# A nanobody against ribosomal protein bL21

An aspartate stands out at this site on bL21, a protein of the large ribosomal subunit. It sits in a loop beside a largely hydrophobic patch of leucine, isoleucine and proline, with glutamines on a neighbouring strand.

Target sequence: MSYAIVQISGKQYKVSEGDKITVARLEAEEGETVKITDVLLASNGTDVKIGEPLVAGAEVSIRITEHNRAPKIRVAKFKSKSKYRKVNGHKQLQTLVEVIKIKA

Starting nanobody: QVQLVESGGGLVQAGGSLRLSCAASGYTDSIFIMGWYRQAPGKERELVAGIFIGVDVIYYADSVKGRFTISRDNAKNTVYLQMNSLKPEDTAVYYCAAISSRNIYYLYWGQGTQVTVSS

Computed backbone of the complex, before any changes:
């Protein structure tokens, strides 16, 4: 069974194709595919490639499925009411992704 | 900078056991992999066992599965390789290795410790 260990935003994840994992917030839009080249280890079940420090030529493709991204609230809309509710985006520290392909 | 110091090598008869230690010192907070490689005379260096600290993944080469056990003492930034049922083909220089990441990735090697298994 194939898997890889990748680093995303300073954290490591063990991933296999089809996994749905939560990672640190990424910039990409929902539905986009992002290629992760920080591959620390890649296994195809029989052969293991270990990075020194990265596995050359390896990549993991992930698709952004969901951000917990706070809506941007326009100040003018709230200023027309006597009640103020400032919605800072909570620092959205997480993005849900699906692992599409591991190329090692 | 990270420094790795191996110990525990030596001469042992086939069927015997040894325990290797690798202590990491220096800027160890960003180490996320520690492991053991070995190199026998005339052969290429091969990965024997590794522990991925952040994800709790342990790897063993097929040639040592069931005989070697890697473990870690987090408080001392030390990894151990318990080597049981040793065979002459396990004879090699054993190297500790560590990978860290701060701004960029760094790979560190120890000096090596000789393991000799006599028949």
């Amino acid at each position: 069974m194939s898997y890889a260990i990748v680093q995303i935003s300073g954290k490591q994840y063990k991933v296999s194709e089809g996994d749905k994992i939560t990672v640190a917030r990424l910039e990409a839009e929902e539905g986009e595919t992002v290629k992760i080249t920080d591959v620390l280890l890649a296994s195809n079940g029989t052969d293991v490639k270990i990075g020194e420090p990265l596995v050359a030529g390896a990549e993991v493709s992930i698709r952004i499925t969901e951000h917990n991204r706070a809506p941007k609230i326009r100040v003018a809309k709230f200023k027309s009411k006597s009640k103020y509710r400032k919605v800072n985006g909570h620092k959205q520290l997480q993005t849900l992704v699906e692992v599409i392909k591991i190329k090692a | 900078q990270v420094q790795l110091v191996e110990s525990g090598g030596g001469l042992v008869q086939a069927g015997g056991s040894l325990r290797l230690s690798c202590a990491a010192s220096g800027y160890t907070d960003s180490i996320f992999i520690m492991g053991w490689y070995r190199q026998a005379p005339g052969k290429e260096r091969e990965l024997v066992a590794g522990i991925f600290i952040g994800v709790d993944v342990i790897y063993y080469a097929d040639s040592v599965k069931g005989r070697f056990t890697i473990s870690r003492d987090n408080a001392k930034n030390t990894v151990y390789l318990q080597m049981n049922s040793l065979k002459p083909e396990d004879t090699a220089v054993y190297y500790c290795a560590a990978i860290s990441s701060r701004n960029i990735y760094y790979l560190y090697w120890g000096q090596g410790t000789q393991v000799t298994v006599s028949s």

All structures and binding effects described here come from computation, and none has been measured. Numbering is sequential along each chain, with no antibody scheme applied. A script chooses the mutations, all in the binder, and each mutant is made from and compared with the incumbent, the best design so far.

At the start, the binder's CDR1 rests on target Q12 and L40, while CDR2 covers the strands carrying I5, Y13 and L41. CDR3 reaches target Q7, D38 and the loop from E52 to L54.

## CDR2 and the surrounding hydrophobic contacts

The mutant F32I, Y59S, L107I comes out level in the prediction. Isoleucine takes over the packing of binder F32 against target Q12 and L40, and that of binder L107 against E52. Serine at 59 only grazes the target, where tyrosine lay against V48. Neither ring seems essential here, but the starting design remains the incumbent.

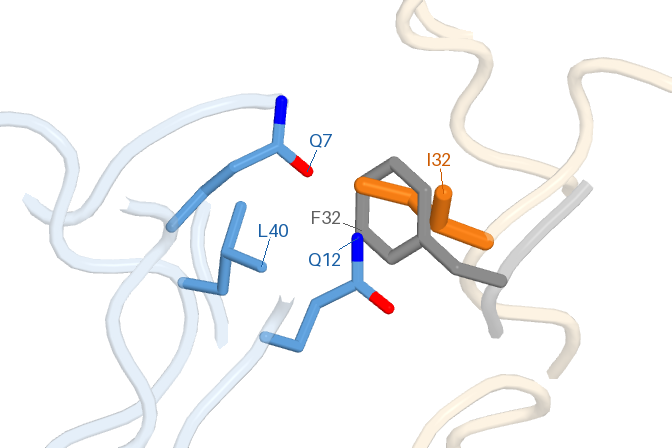
F32I beside target Q7, Q12 and L40, with the old side chain in gray, the new one in orange and target residues in blue. In every panel, a dashed line is a polar contact in that particular model; the text counts only contacts that most of the models share.

Pairing F52S with L107Y also gives a predicted tie, and the incumbent stays. In CDR2, serine gives up the phenylalanine's packing on target I5 and L41, retaining only a light touch on I5. The larger tyrosine at 107 spans target E52 and P53, and binder I33, V57 and I99 pick up contacts with L41, Y3 and G51, respectively. These gains may offset the loss.

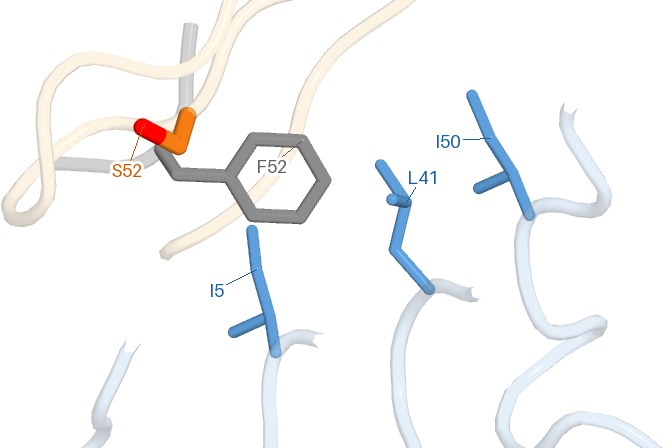
F52S with target I5, L41 and I50.

G54L with Y59N comes out behind in the prediction. Binder G54 lies just within reach of target Q12 and Y59 rests on V48, but the mutant has no reliable docked position from which to read new contacts. Losing the tyrosine ring is an incomplete explanation, since serine was tolerated there.

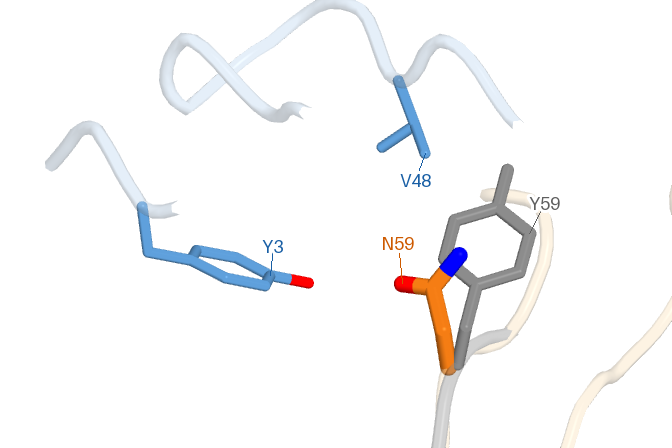
Y59N, overlaid on the incumbent's pose, near target Y3 and V48.

With F32G, G54L and S101K, the prediction is level and nothing is carried forward. Glycine at 32 loses target L40, while leucine at 54 settles against Q12, so G54L can be accommodated. In CDR3, K101 hydrogen-bonds to target Q7 through a backbone interaction. Binder Y105 lets go of Q7 and L40, while I104 moves against Q7, D38 and L54, apparently compensating.

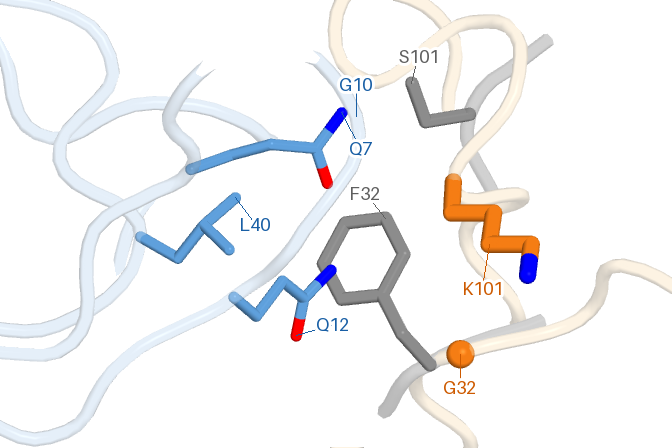
S101K and F32G with target Q7, G10, Q12 and L40.

The combination V55Q, I99D, L107N falls behind in the prediction. The original binder residues supply nonpolar packing: V55 on target I5, Q12 and Y13, I99 on P53, and L107 on E52. All become polar or charged, and no dependable pose emerges. Shielding such groups from water may be costly, and D99 could also be repelled by the nearby acidic residues.

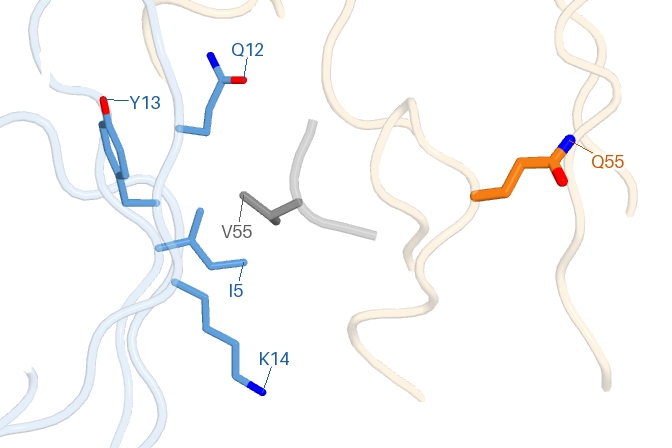
V55Q, overlaid on the incumbent's pose, with target I5, Q12, Y13 and K14.

F32H, V57L and I99T together come out behind in the prediction, with their placement on the target uncertain. Histidine brings polar atoms to the contact with target L40, leucine changes the branching of a valine that fits against I5 and K14, and threonine shortens the side chain on P53. Their separate effects cannot be told apart.

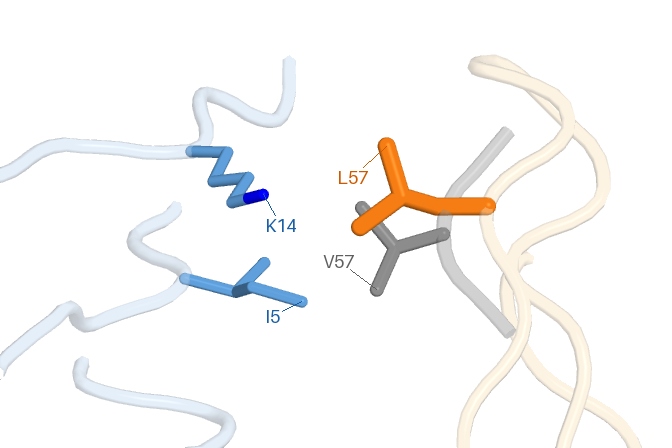
V57L, overlaid on the incumbent's pose, beside target I5 and K14.

The prediction puts F32H, F52Y, I99A behind the incumbent. Tyrosine adds a hydroxyl to the binder ring that lies on target I5 and L41, and alanine removes most of the side chain facing P53. No trustworthy pose is found. F32H is shared with the previous mutant, which makes it a suspect, although position 99 changes in both as well.

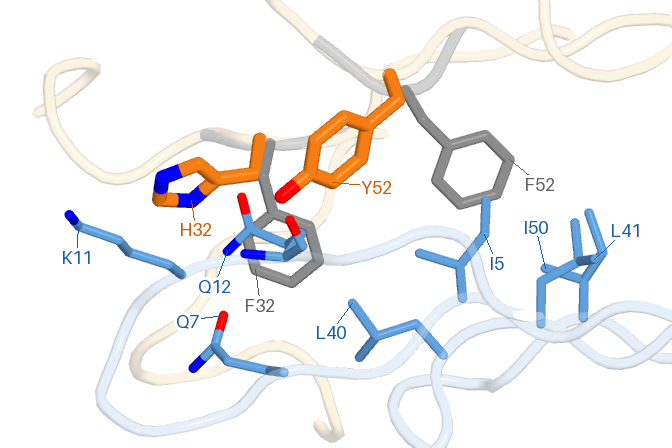
F52Y and F32H, overlaid on the incumbent's pose, among target I5, Q7, Q12, L40 and L41.

## CDR3 and the loop around target D38

V55L plus Y105W comes out behind in the prediction. In the incumbent, binder Y105 hydrogen-bonds to target Q7 and D38 and also lies against L40, P53 and L54. Tryptophan is bulkier and lacks the hydroxyl, while leucine may crowd the space that V55 fills beside target I5 and Y13. The docking is too uncertain to confirm either idea.

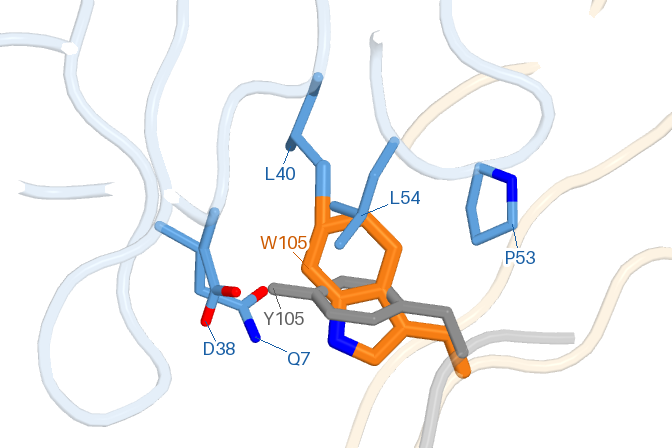
Y105W with target Q7, D38, L40, P53 and L54.

The mutant F52L, Y105E lands behind in the prediction and has no settled pose. Leucine preserves the hydrophobic character of the binder's contact with target I5 and L41. Glutamate, however, replaces a hydrogen-bond donor with a negative charge next to target D38. Repulsion is a plausible cause, though F52L may contribute.

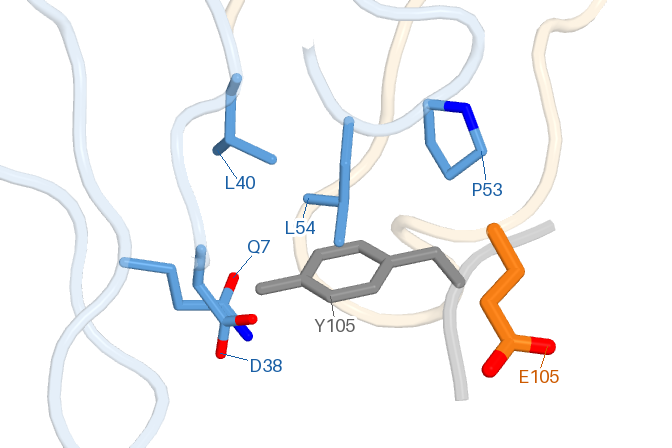
Y105E with target Q7, D38, L40, P53 and L54.

For I99D with Y105T, the prediction comes out behind the incumbent. Threonine keeps a hydroxyl but is probably too short to reach target Q7 and D38 as tyrosine does. Aspartate at 99 swaps nonpolar packing on target P53 for a charge in an already acidic neighbourhood. The model cannot place this mutant with any certainty.

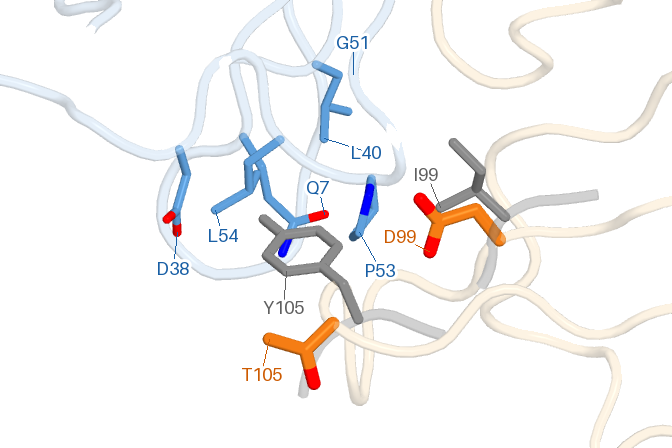
Y105T and I99D with target Q7, D38, G51, P53 and L54.

I99T with Y105R comes out ahead in the prediction and becomes the incumbent. Binder R105 forms a salt bridge with target D38 and still lies along L54, although the tyrosine's other contacts go. T99 keeps the packing on target P53. Binder I104 now meets Q7, and the hydrogen bond between S101 and Q7 becomes a backbone one.

Arginine offers length and a charge complementary to D38, a combination that tryptophan, glutamate and threonine lack. The salt bridge is a likely contributor, but the gain belongs to the pair. I99T evidently need not be harmful, despite its earlier appearance in a losing mutant.

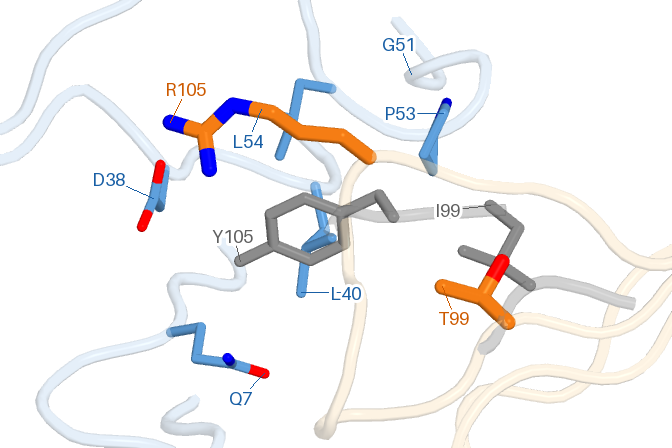
Y105R and I99T with target Q7, D38, G51, P53 and L54.

Combining I33V and I104K leaves the design far behind in the prediction, without a credible pose. Binder I33 only brushes target L40, whereas I104 sits against Q7 and L54. Lysine at 104 exchanges a branched hydrophobic side chain for a charge next to R105. That looks the more disruptive mutation, and suggests that not every positive charge near target D38 helps.

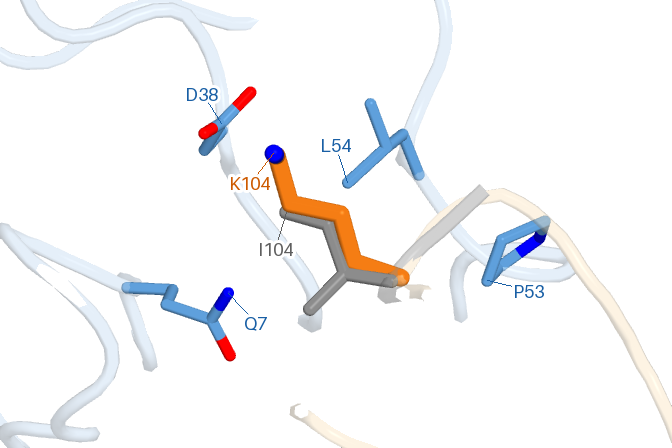
I104K with target Q7, D38, P53 and L54.

## CDR1 and CDR2 around target L40 and I5

F52I together with V57M comes out behind in the prediction. Both positions stay hydrophobic, but the binder's surface over target I5, L41 and K14 changes shape, and no firm pose results. Like V57L, V57M lengthens a compact valine and appears in a losing mutant. Crowding is possible, though neither is tested alone.

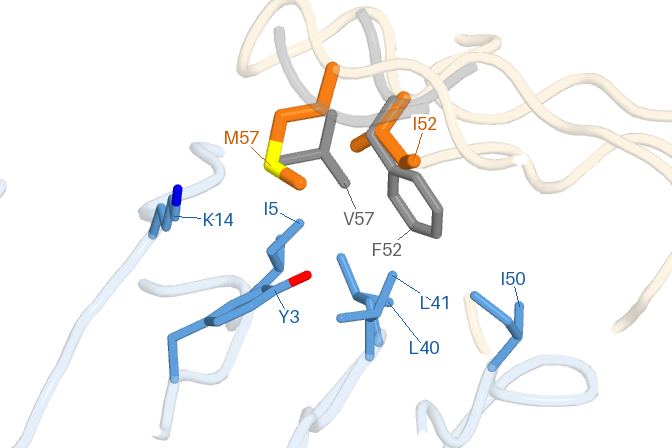
V57M and F52I with target Y3, I5, K14, L40 and L41.

The mutant F32L, I33R, S100T moves ahead in the prediction, and all three mutations are carried forward. Where isoleucine hardly reached the target, binder R33 hydrogen-bonds to the backbone of L40, G51 and P53 and packs against L40 and P53. Arginine suits such a spot because its long stem can lie on nonpolar groups while its tip donates hydrogen bonds to carbonyl oxygens.

Binder L32 keeps target Q12 and L40 and adds Q7, and both L32 and I53 gain backbone hydrogen bonds with Q12. Binder S101 trades its bond to Q7 for packing on G10. Position 100 makes no lasting contact before or after. R33 shows the most conspicuous change, but its share of the gain is not isolated.

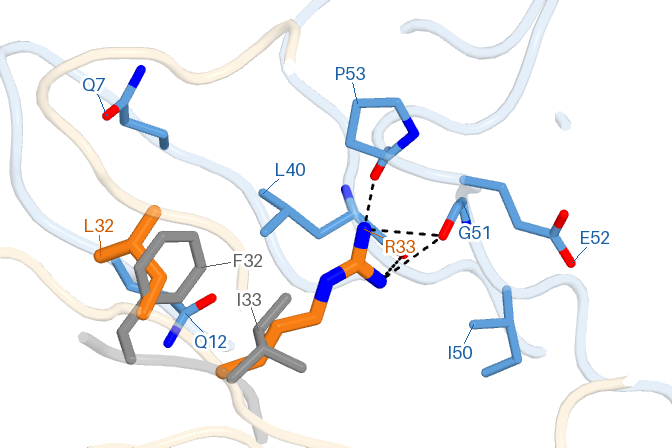
F32L and I33R with target Q7, Q12, L40, G51 and P53.

With F52I and L107M, the design comes out ahead in the prediction and takes over as incumbent. Binder I52 covers target I5, L40 and L41 as phenylalanine did, and M107 keeps the leucine's contacts with E52 and P53. Elsewhere, binder Y59 gains target L41 and S101 recovers its backbone bond to Q7, while L32 leaves Q7 and the backbone bonds to Q12 disappear.

These exchanges do not clearly explain the gain. The success of F52I here points toward V57M as the earlier problem, although CDR1 has changed in between.

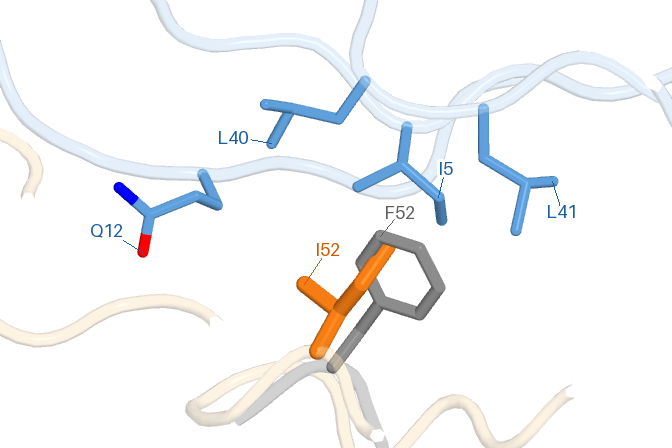
F52I with target I5, Q12, L40 and L41.

L32V, V55A and Y59W come out behind in the prediction, so the incumbent stands. Binder V32 holds target Q12 but loses L40, and A55 only skims I5, where valine packed against I5, Q12 and Y13. W59 keeps the tyrosine's contacts with target L41 and I50. Binder I52 also loses L40, and I104 loses D38 and L54. Thinner packing overall is the likely cost, and since even glycine was tolerated at 32 in another setting, V55A is the stronger suspect.

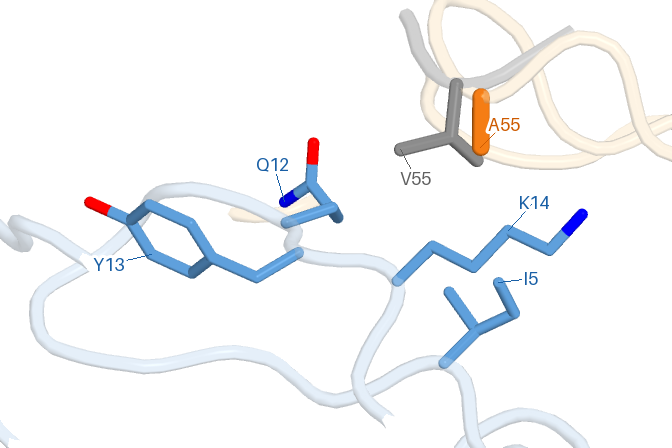
V55A with target I5, Q12, Y13 and K14.

## The interface as a whole

The best design carries F32L, I33R, F52I, I99T, S100T, Y105R and L107M. It comes out far ahead of the starting nanobody in the prediction, with a confidently modelled interface.

Final nanobody: QVQLVESGGGLVQAGGSLRLSCAASGYTDSILRMGWYRQAPGKERELVAGIIIGVDVIYYADSVKGRFTISRDNAKNTVYLQMNSLKPEDTAVYYCAATTSRNIRYMYWGQGTQVTVSS

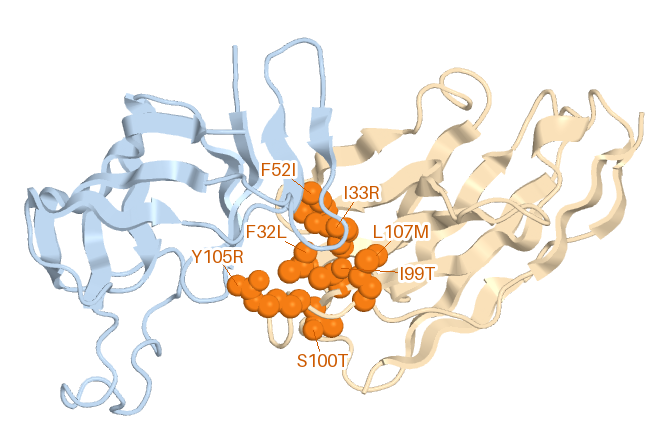
The whole final complex, with the target in pale blue, the binder in pale orange and side chains that differ from the start as orange spheres.

The predictions favor a hydrophobic interface supported by well-placed arginines. Binder R105 pairs with target D38, and R33 reaches the backbone of L40, G51 and P53. Next to R105, binder I104 provides branched nonpolar packing on target Q7, D38, L40 and L54, while S101 makes a backbone hydrogen bond with Q7.

Over the target strands, the favored binder residues are mostly aliphatic: L32 on Q12 and L40, I52 on I5, L40 and L41, and valines at 55 and 57 against I5. Every mutant that replaces either valine falls behind, so both are worth keeping. Binder Y59 and framework L47 cover target I50, and framework Y37 meets E52. Position 107 accepts several large, mainly nonpolar side chains against E52, with methionine in the best design.

The predictions argue against acidic residues at binder positions 99 and 105, lysine at 104, histidine at 32, and longer or shorter replacements for the CDR2 valines. Because every mutation is tested in combination, these preferences are inferences about predicted binding that still need experiments.